# Side-chain replacements in a minibinder against a DinB-like protein

Target, a DinB-like domain-containing protein from Bacteroidota: MKKSQINPMPKFFDRYIKLVREDDLLLALTNSLSVLNELDLALYNTIADKRYQPEKWTVKEVIQHVIDNERIQAYRALRFARFDTTVLSGYDEKVLAHHNNANKRTIDDLLNELKLVRQTSIYLFESFDDDGVKNLGDCFNVKINALALGFVIVGHQMHHLNIINERYVPLVNPRH

Starting minibinder, 75 residues: GDLREELKKVDEDNEEELEDAAFALVVAALEEGYVDKDLTEHQYEAIRKMFIALLKGSKEYGKAMSTLKDFYPKL

A model of the two together, with the target as the first chain:
Amino acid sequence: MKKSQINPMPKFFDRYIKLVREDDLLLALTNSLSVLNELDLALYNTIADKRYQPEKWTVKEVIQHVIDNERIQAYRALRFARFDTTVLSGYDEKVLAHHNNANKRTIDDLLNELKLVRQTSIYLFESFDDDGVKNLGDCFNVKINALALGFVIVGHQMHHLNIINERYVPLVNPRH
Amino acid sequence: GDLREELKKVDEDNEEELEDAAFALVVAALEEGYVDKDLTEHQYEAIRKMFIALLKGSKEYGKAMSTLKDFYPKL
Repeated sequence: MKKSQINPMPKFFDRYIKLVREDDLLLALTNSLSVLNELDLALYNTIADKRYQPEKWTVKEVIQHVIDNERIQAYRALRFARFDTTVLSGYDEKVLAHHNNANKRTIDDLLNELKLVRQTSIYLFESFDDDGVKNLGDCFNVKINALALGFVIVGHQMHHLNIINERYVPLVNPRH
Repeated sequence: GDLREELKKVDEDNEEELEDAAFALVVAALEEGYVDKDLTEHQYEAIRKMFIALLKGSKEYGKAMSTLKDFYPKL
């Protein structure tokens, strides 16, 4: 399962897939889990409830969004790898974030859930055969397969971890 | 090239050409800052559908972007 085998490159999702350096999907997923195990928990607890602008998410809400996105992309991957021809809808991340309980949770609890979801995703993608993982599906008129969605999971986490490092960490540890 | 010229060549009866043109318009909107860099799936889907509908009637870049500026804040 290789990034170089993604064909066609999916519109909209290519912005996440391009962030992933690994060509091997299972290696990318396992390395992305190791990243979560190596996060500075003391730092994350310090910034947990901060927003870098009044209407932006807290770090807790960002982590919950990464969890929710992964469940949705894994669901899409499952259906496409099973040759389900249903066109799946997009989701509204603002609605999901508005109705989540992330701010009542701890960073440790949120990160533990994310690690568990990532482990479940690794099992799911390991289970796919070559034909299933490459079967082209359709969500909100974007042609995409389970192979690409696996890289989306990794790249979407990287995107949001980069935002945390660039926008939230400077709130307590300023850099130039 | 020029996306303005490419839009005028789009066959509105060709679904693939419409989808490609709509995607090019979304990319242009992101590059010009007319929409947030963190465009959501819901926002992308709604904007894409709006651009496809416009391309079936008018193939003008300026009209597409002026319509987007009115449409996007309501999403």

The modelled site combined the target's aromatic loop residues Phe12, Tyr91 and Phe140 with charged residues such as Lys11, Arg15 and Arg76. The binder met it with helix 2, helix 3 and the intervening loop. All structures and binding effects here were calculated, and only experiments could confirm them. Each variant was made from and compared with the current lead, initially the starting design.

## 1. F23Y

Binder Phe23, in helix 2, rested against target Lys11. With tyrosine in its place, computed binding went up sharply. Tyr23 kept that contact, also packed against target Phe12 and Asp14, and hydrogen-bonded to Asp14 and the Phe12 backbone. The added hydroxyl probably anchored the ring to polar groups that phenylalanine could not engage. Elsewhere, binder Glu41 and His42 gained contact with target Gly90, while Glu41 lost its hydrogen bond to target Gln73. This variant became the current lead.

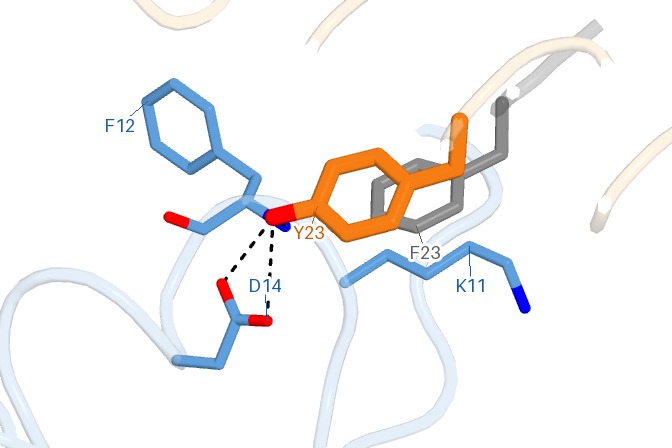
F23Y beside target Lys11, Phe12 and Asp14, with the old side chain gray, the new one orange and target residues blue. In every panel, a dashed line is a polar contact in that particular model; only those that persist from model to model count as bonds in the text.

## 2. R48H

In helix 3, binder Arg48 lay against target Asn141. The predicted effect of histidine was strongly negative. His48 only grazed Asn141, suggesting that the shorter side chain lacked the reach for this loop. Renewed packing of binder Glu45 against target Phe140 did not compensate.

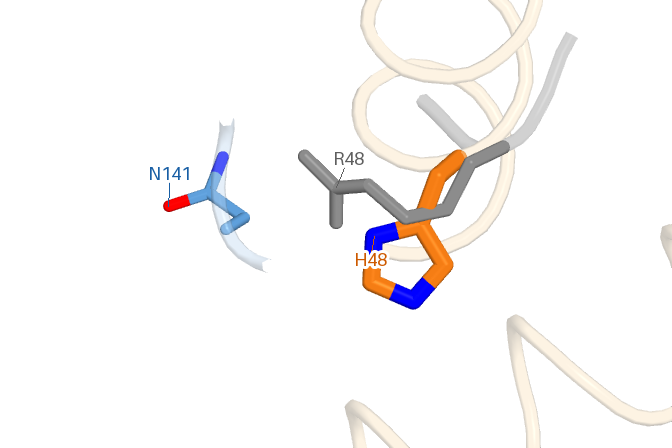
R48H beside target Asn141.

## 3. Y23K, Q43E and Y44P

Binder Tyr23 engaged target Lys11, Phe12 and Asp14. In helix 3, Gln43 brushed target Lys94, and Tyr44 packed against target Phe12 and Phe140. Together, the replacements were expected to hurt greatly, and no reliable binding arrangement emerged. Lost aromatic packing and a helix-disrupting proline were both plausible causes, but could not be separated.

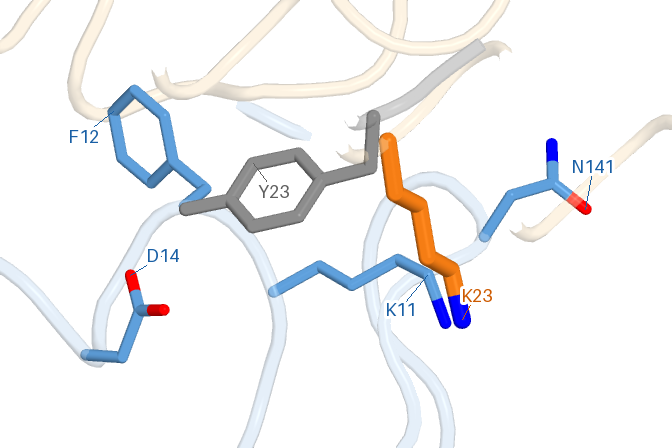
Y23K, overlaid on the earlier design's pose, with target Lys11, Phe12, Asp14 and Asn141.

## 4. K37E

Lys37, in the binder's connecting loop, hydrogen-bonded through its backbone to target Arg15. Computed binding went down when its charge was reversed. Glu37 nevertheless kept that bond and added a salt bridge to target Arg167, so the contacts did not explain the decline.

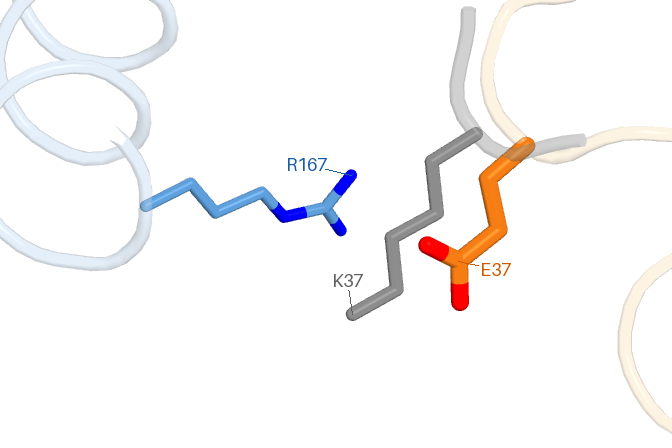
K37E beside target Arg167.

## 5. D20T, Y23Q and E41K

In binder helix 2, Asp20 paired with target Lys11, and Tyr23 held the same target loop. Glu41, in helix 3, formed a salt bridge with target Arg76 and a hydrogen bond to the target's Tyr91 backbone. The combined predicted effect was strongly negative, and the binder could not be placed with confidence. Lysine near Arg76 may have been repelled, although the other replacements also removed interacting groups.

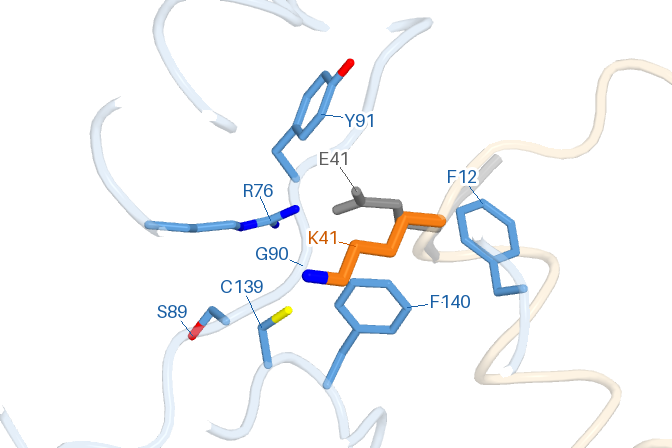
E41K, overlaid on the earlier design's pose, with target residues including Phe12, Arg76, Tyr91 and Phe140.

## 6. Y44R

The ring of binder Tyr44 sat against target Phe12 and Phe140. Arginine sent computed binding down steeply, leaving the binding geometry uncertain. A flexible, charged side chain was probably a poor substitute for a ring on this hydrophobic patch.

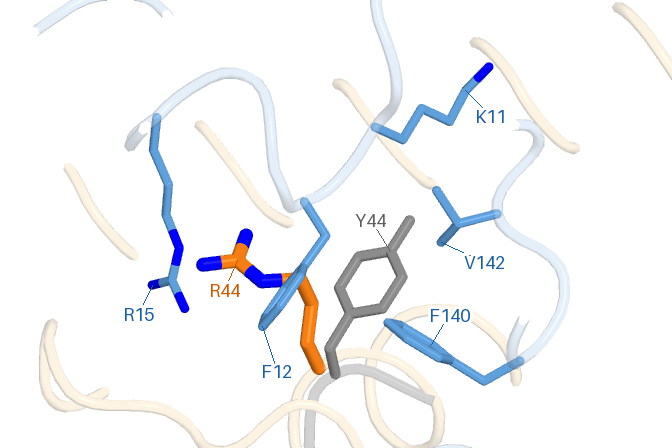
Y44R, overlaid on the earlier design's pose, with target residues including Phe12, Arg15, Phe140 and Val142.

## 7. K9E

Binder Lys9, in helix 1, had no persistent contact with the target. Its replacement by glutamate was expected to hurt. Glu9 had none either, while binder His42 lost its hydrogen bond to the backbone of target Gly90. Any effect was presumably indirect.

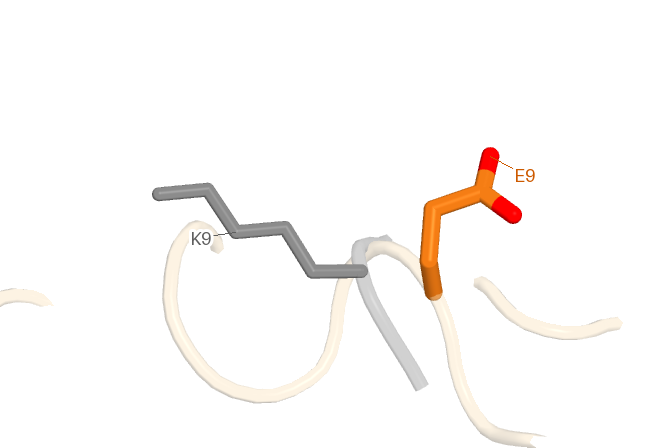
K9E, with no target residue near enough to show.

## 8. Y23F, H42N and R48F

Binder Tyr23 hydrogen-bonded to target Phe12 and Asp14, His42 in helix 3 lay along target Gly90, Tyr91 and Asp92, and Arg48 met target Asn141. Computed binding went far down with these replacements. Phe23 touched only target Lys11, which lost its salt bridge to binder Asp20. Asn42 hydrogen-bonded to Asp92 and, backbone to backbone, to Tyr91, while Phe48 still met Asn141. Given variant 1, losing the tyrosine hydroxyl probably contributed, but the other replacements' shares were unknown.

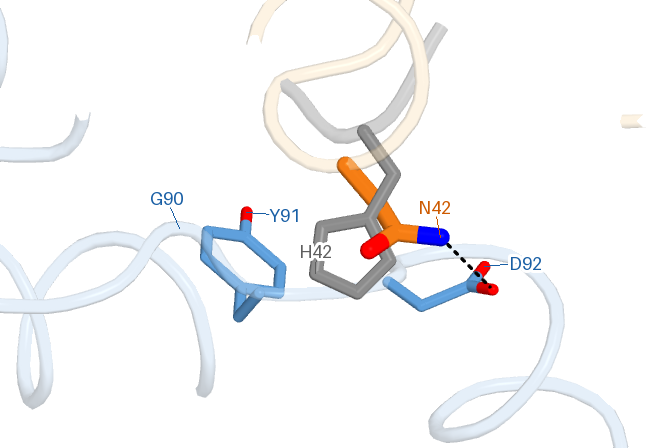
H42N beside target Gly90, Tyr91 and Asp92.

## 9. Y23W, T40E and Q43L

Binder Tyr23 sat against target Lys11, Phe12 and Asp14. Binder loop residue Thr40 rested on target Glu93 and Lys94, the latter also grazed by binder Gln43. The predicted effect was negative and large, with no dependable placement of the binder. Tryptophan may have been too bulky for the tyrosine site, or Glu40 may have been repelled by Glu93.

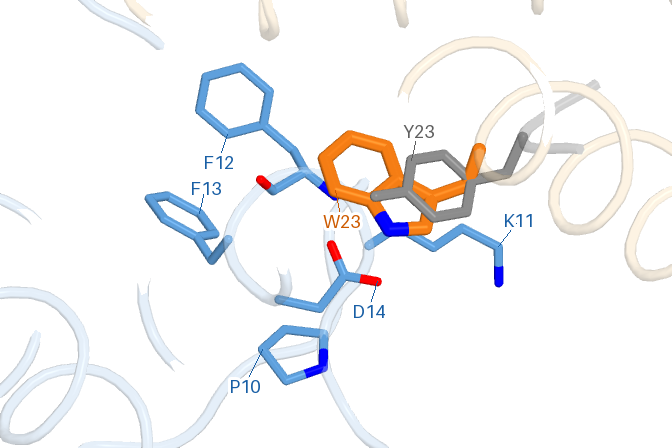
Y23W, overlaid on the earlier design's pose, with target Pro10 through Asp14.

## 10. Y34L

Tyr34 occupied a binder loop and made no lasting target contact. Leucine here was expected to hurt. The interface contacts were unchanged and offered no explanation, although the ring might have supported the binder's own fold.

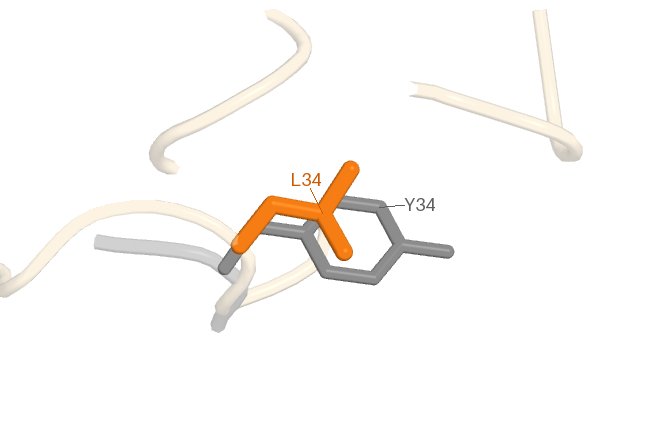
Y34L, with no target residue near enough to show.

## 11. D13N, K37E and S66D

Binder Asp13, in a loop, and Ser66, in helix 4, had no regular target partners, while the backbone of Lys37 bonded to target Arg15. Computed binding went up, and all three replacements were carried forward in the current lead. Glu37 kept the backbone bond and again paired with target Arg167, while binder Leu39 lost its backbone bond to Arg15. Asn13 and Asp66 formed no lasting target contacts. Because K37E alone had been unfavorable, the gain apparently depended on one or both companions, for reasons the contacts did not reveal.

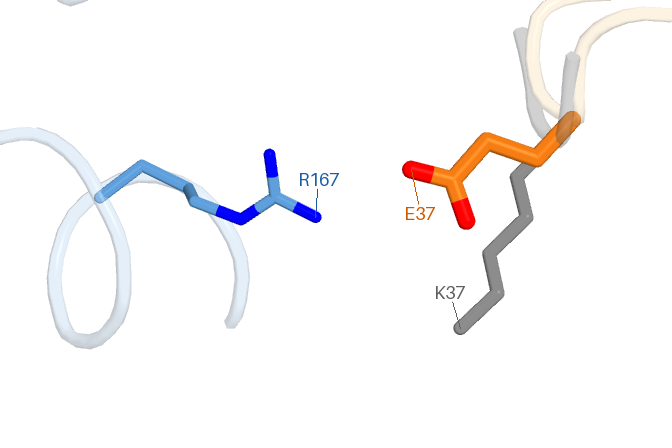
K37E shown with target Arg167.

## 12. N14S

Binder loop residue Asn14 did not consistently touch the target. Serine had a strongly negative predicted effect. Ser14 likewise found no target partner, leaving the result unexplained by contacts. Asparagine often stabilizes turns, so an altered loop shape was one possibility.

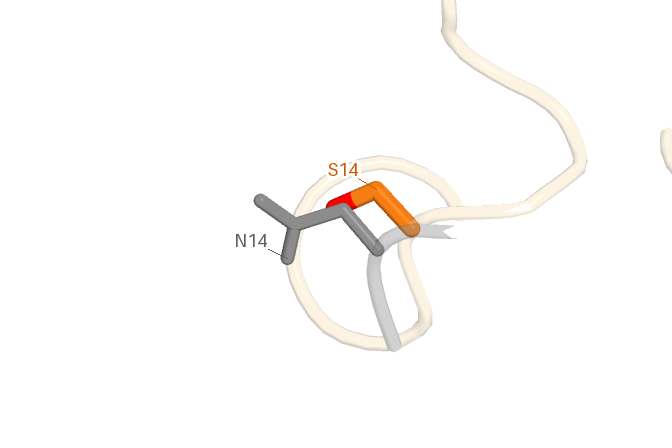
N14S, with no target residue near enough to show.

## 13. E37Q

Binder Glu37 paired with target Arg167 and bonded through its backbone to target Arg15. With glutamine, computed binding went down. The similarly sized but neutral Gln37 kept the backbone bond and lost the salt bridge. The charge thus seemed useful in this background, although it had not improved on lysine in variant 4.

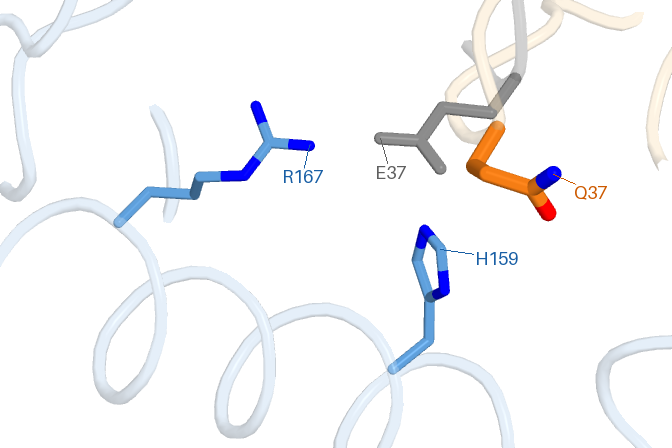
E37Q beside target His159 and Arg167.

## 14. K9E, Y23H and E37K

Binder Lys9 lacked a steady target partner, Tyr23 engaged target Lys11, Phe12 and Asp14, and Glu37 paired with target Arg167. This combination was expected to hurt. His23 retained only the Lys11 contact, and Lys37 made no salt bridge. Binder Leu39 regained its bond to target Arg15, and binder Arg48 exchanged packing against target Asn141 for a hydrogen bond to the target's Phe140 backbone. The losses at positions 23 and 37 may have mattered, but neither was isolated here.

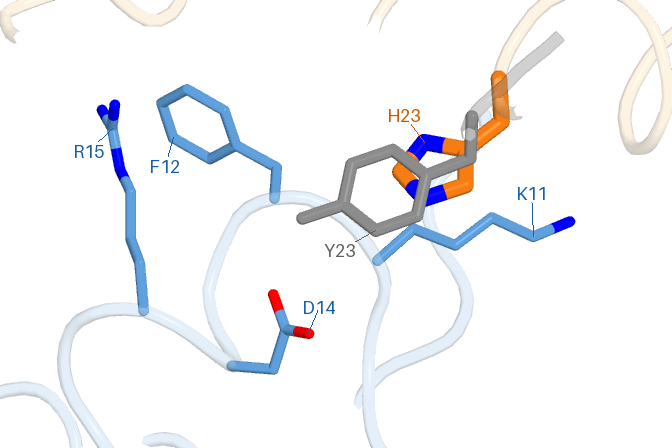
Y23H beside target Lys11, Phe12, Asp14 and Arg15.

## 15. E45D

In binder helix 3, Glu45 lightly touched target Phe140 and Asn141. The predicted effect of shortening it was negative. Asp45 made the same marginal contacts, so the cause may instead have been aspartate's lower helix propensity.

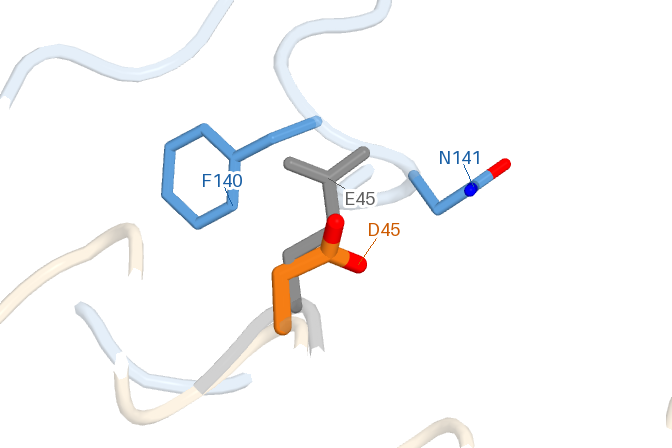
E45D beside target Phe140 and Asn141.

## 16. L39A, E41D and H42Y

Binder loop residue Leu39 skimmed target Phe12 and Arg15. Glu41 reached target Arg76 amid target Phe12, Tyr91 and Phe140, and His42 rested on target Asp92. Computed binding went down markedly. Ala39 made only glancing contacts, Asp41 kept the salt bridge and the Tyr91 backbone bond but left Phe12, and Tyr42 stayed on Asp92 while adding a backbone bond with Tyr91. Binder Tyr23, though unchanged, lost its hydrogen bond to Phe12 and its packing against target Phe12 and Asp14. The replacements may together have shifted the binder, loosening helix 2's hold.

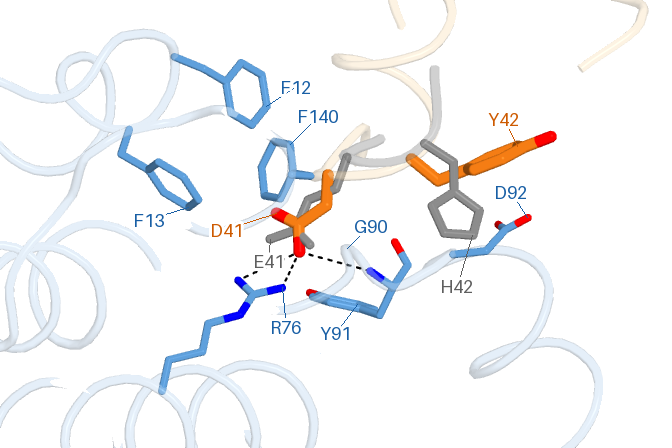
E41D and H42Y with target residues including Phe12, Arg76, Tyr91, Asp92 and Phe140.

## 17. Y23H

Binder Tyr23 packed along target Lys11, Phe12 and Asp14, hydrogen-bonding to Asp14 and the Phe12 backbone. On its own, histidine was expected to hurt. His23 touched only Lys11. Although aromatic and polar, it was probably too short to reach the partners of the tyrosine hydroxyl.

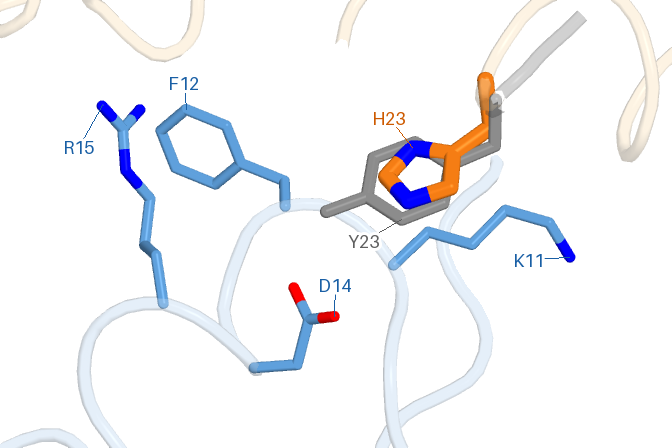
Y23H shown with target Lys11, Phe12, Asp14 and Arg15.

## 18. Y23E, E41W and H42E

Binder Tyr23 bonded to target Phe12 and Asp14, Glu41 paired with target Arg76, and His42 lay against target Asp92. The predicted effect was severely negative, and no trustworthy complex resulted. The new glutamates may have been repelled by Asp14 and Asp92, while tryptophan put a bulky, neutral ring where a carboxylate had met Arg76. Their separate contributions remained unresolved.

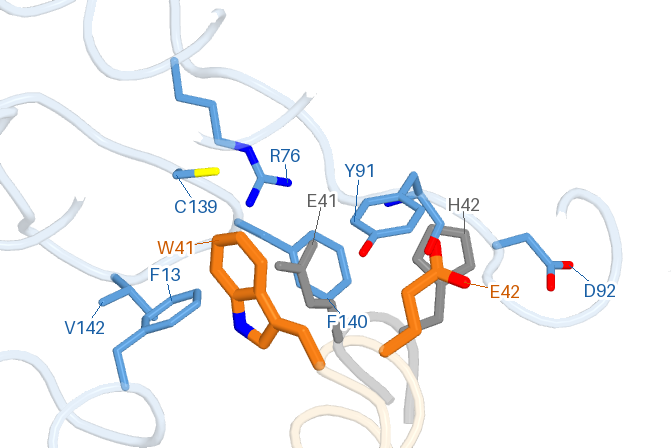
E41W and H42E, overlaid on the earlier design's pose, with target residues including Arg76, Tyr91, Asp92 and Phe140.

## Final design and target preferences

Variant 11, carrying D13N, F23Y, K37E and S66D, was the best overall. Its interface was confidently modelled, and its predicted binding was far better than that of the starting design.

Final sequence: GDLREELKKVDENNEEELEDAAYALVVAALEEGYVDEDLTEHQYEAIRKMFIALLKGSKEYGKAMDTLKDFYPKL

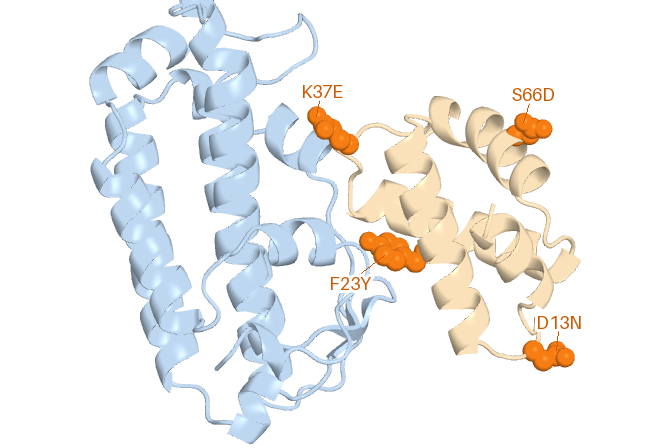
The final complex, with the target pale blue, the binder pale orange and side chains differing from the start as orange spheres.

The predictions most clearly favored tyrosine at binder position 23, where it combined ring packing with hydrogen bonds to the target's Asp14 and Phe12 backbone. In helix 3, they favored aromatic Tyr44 against target Phe12 and Phe140, long Arg48 against target Asn141, and glutamate over aspartate at position 45.

Acidic binder residues met the target's basic ones: Asp20 with Lys11, Glu37 with Arg167, Asp38 with Lys56, and Glu41 with Arg76. Of these, only position 37 was varied alone, and glutamate there was favored only alongside Asn13 and Asp66. Binder Thr40 and His42 added packing along target Asp92 to Lys94, though neither was tested individually.

The predictions argued against removing the hydroxyl at binder position 23, replacing the ring at 44 with arginine, shortening 48 to histidine, or making combined changes that disturbed Glu41. They also favored keeping binder Lys9, Tyr34 and especially Asn14, even though these made no steady contact with the target.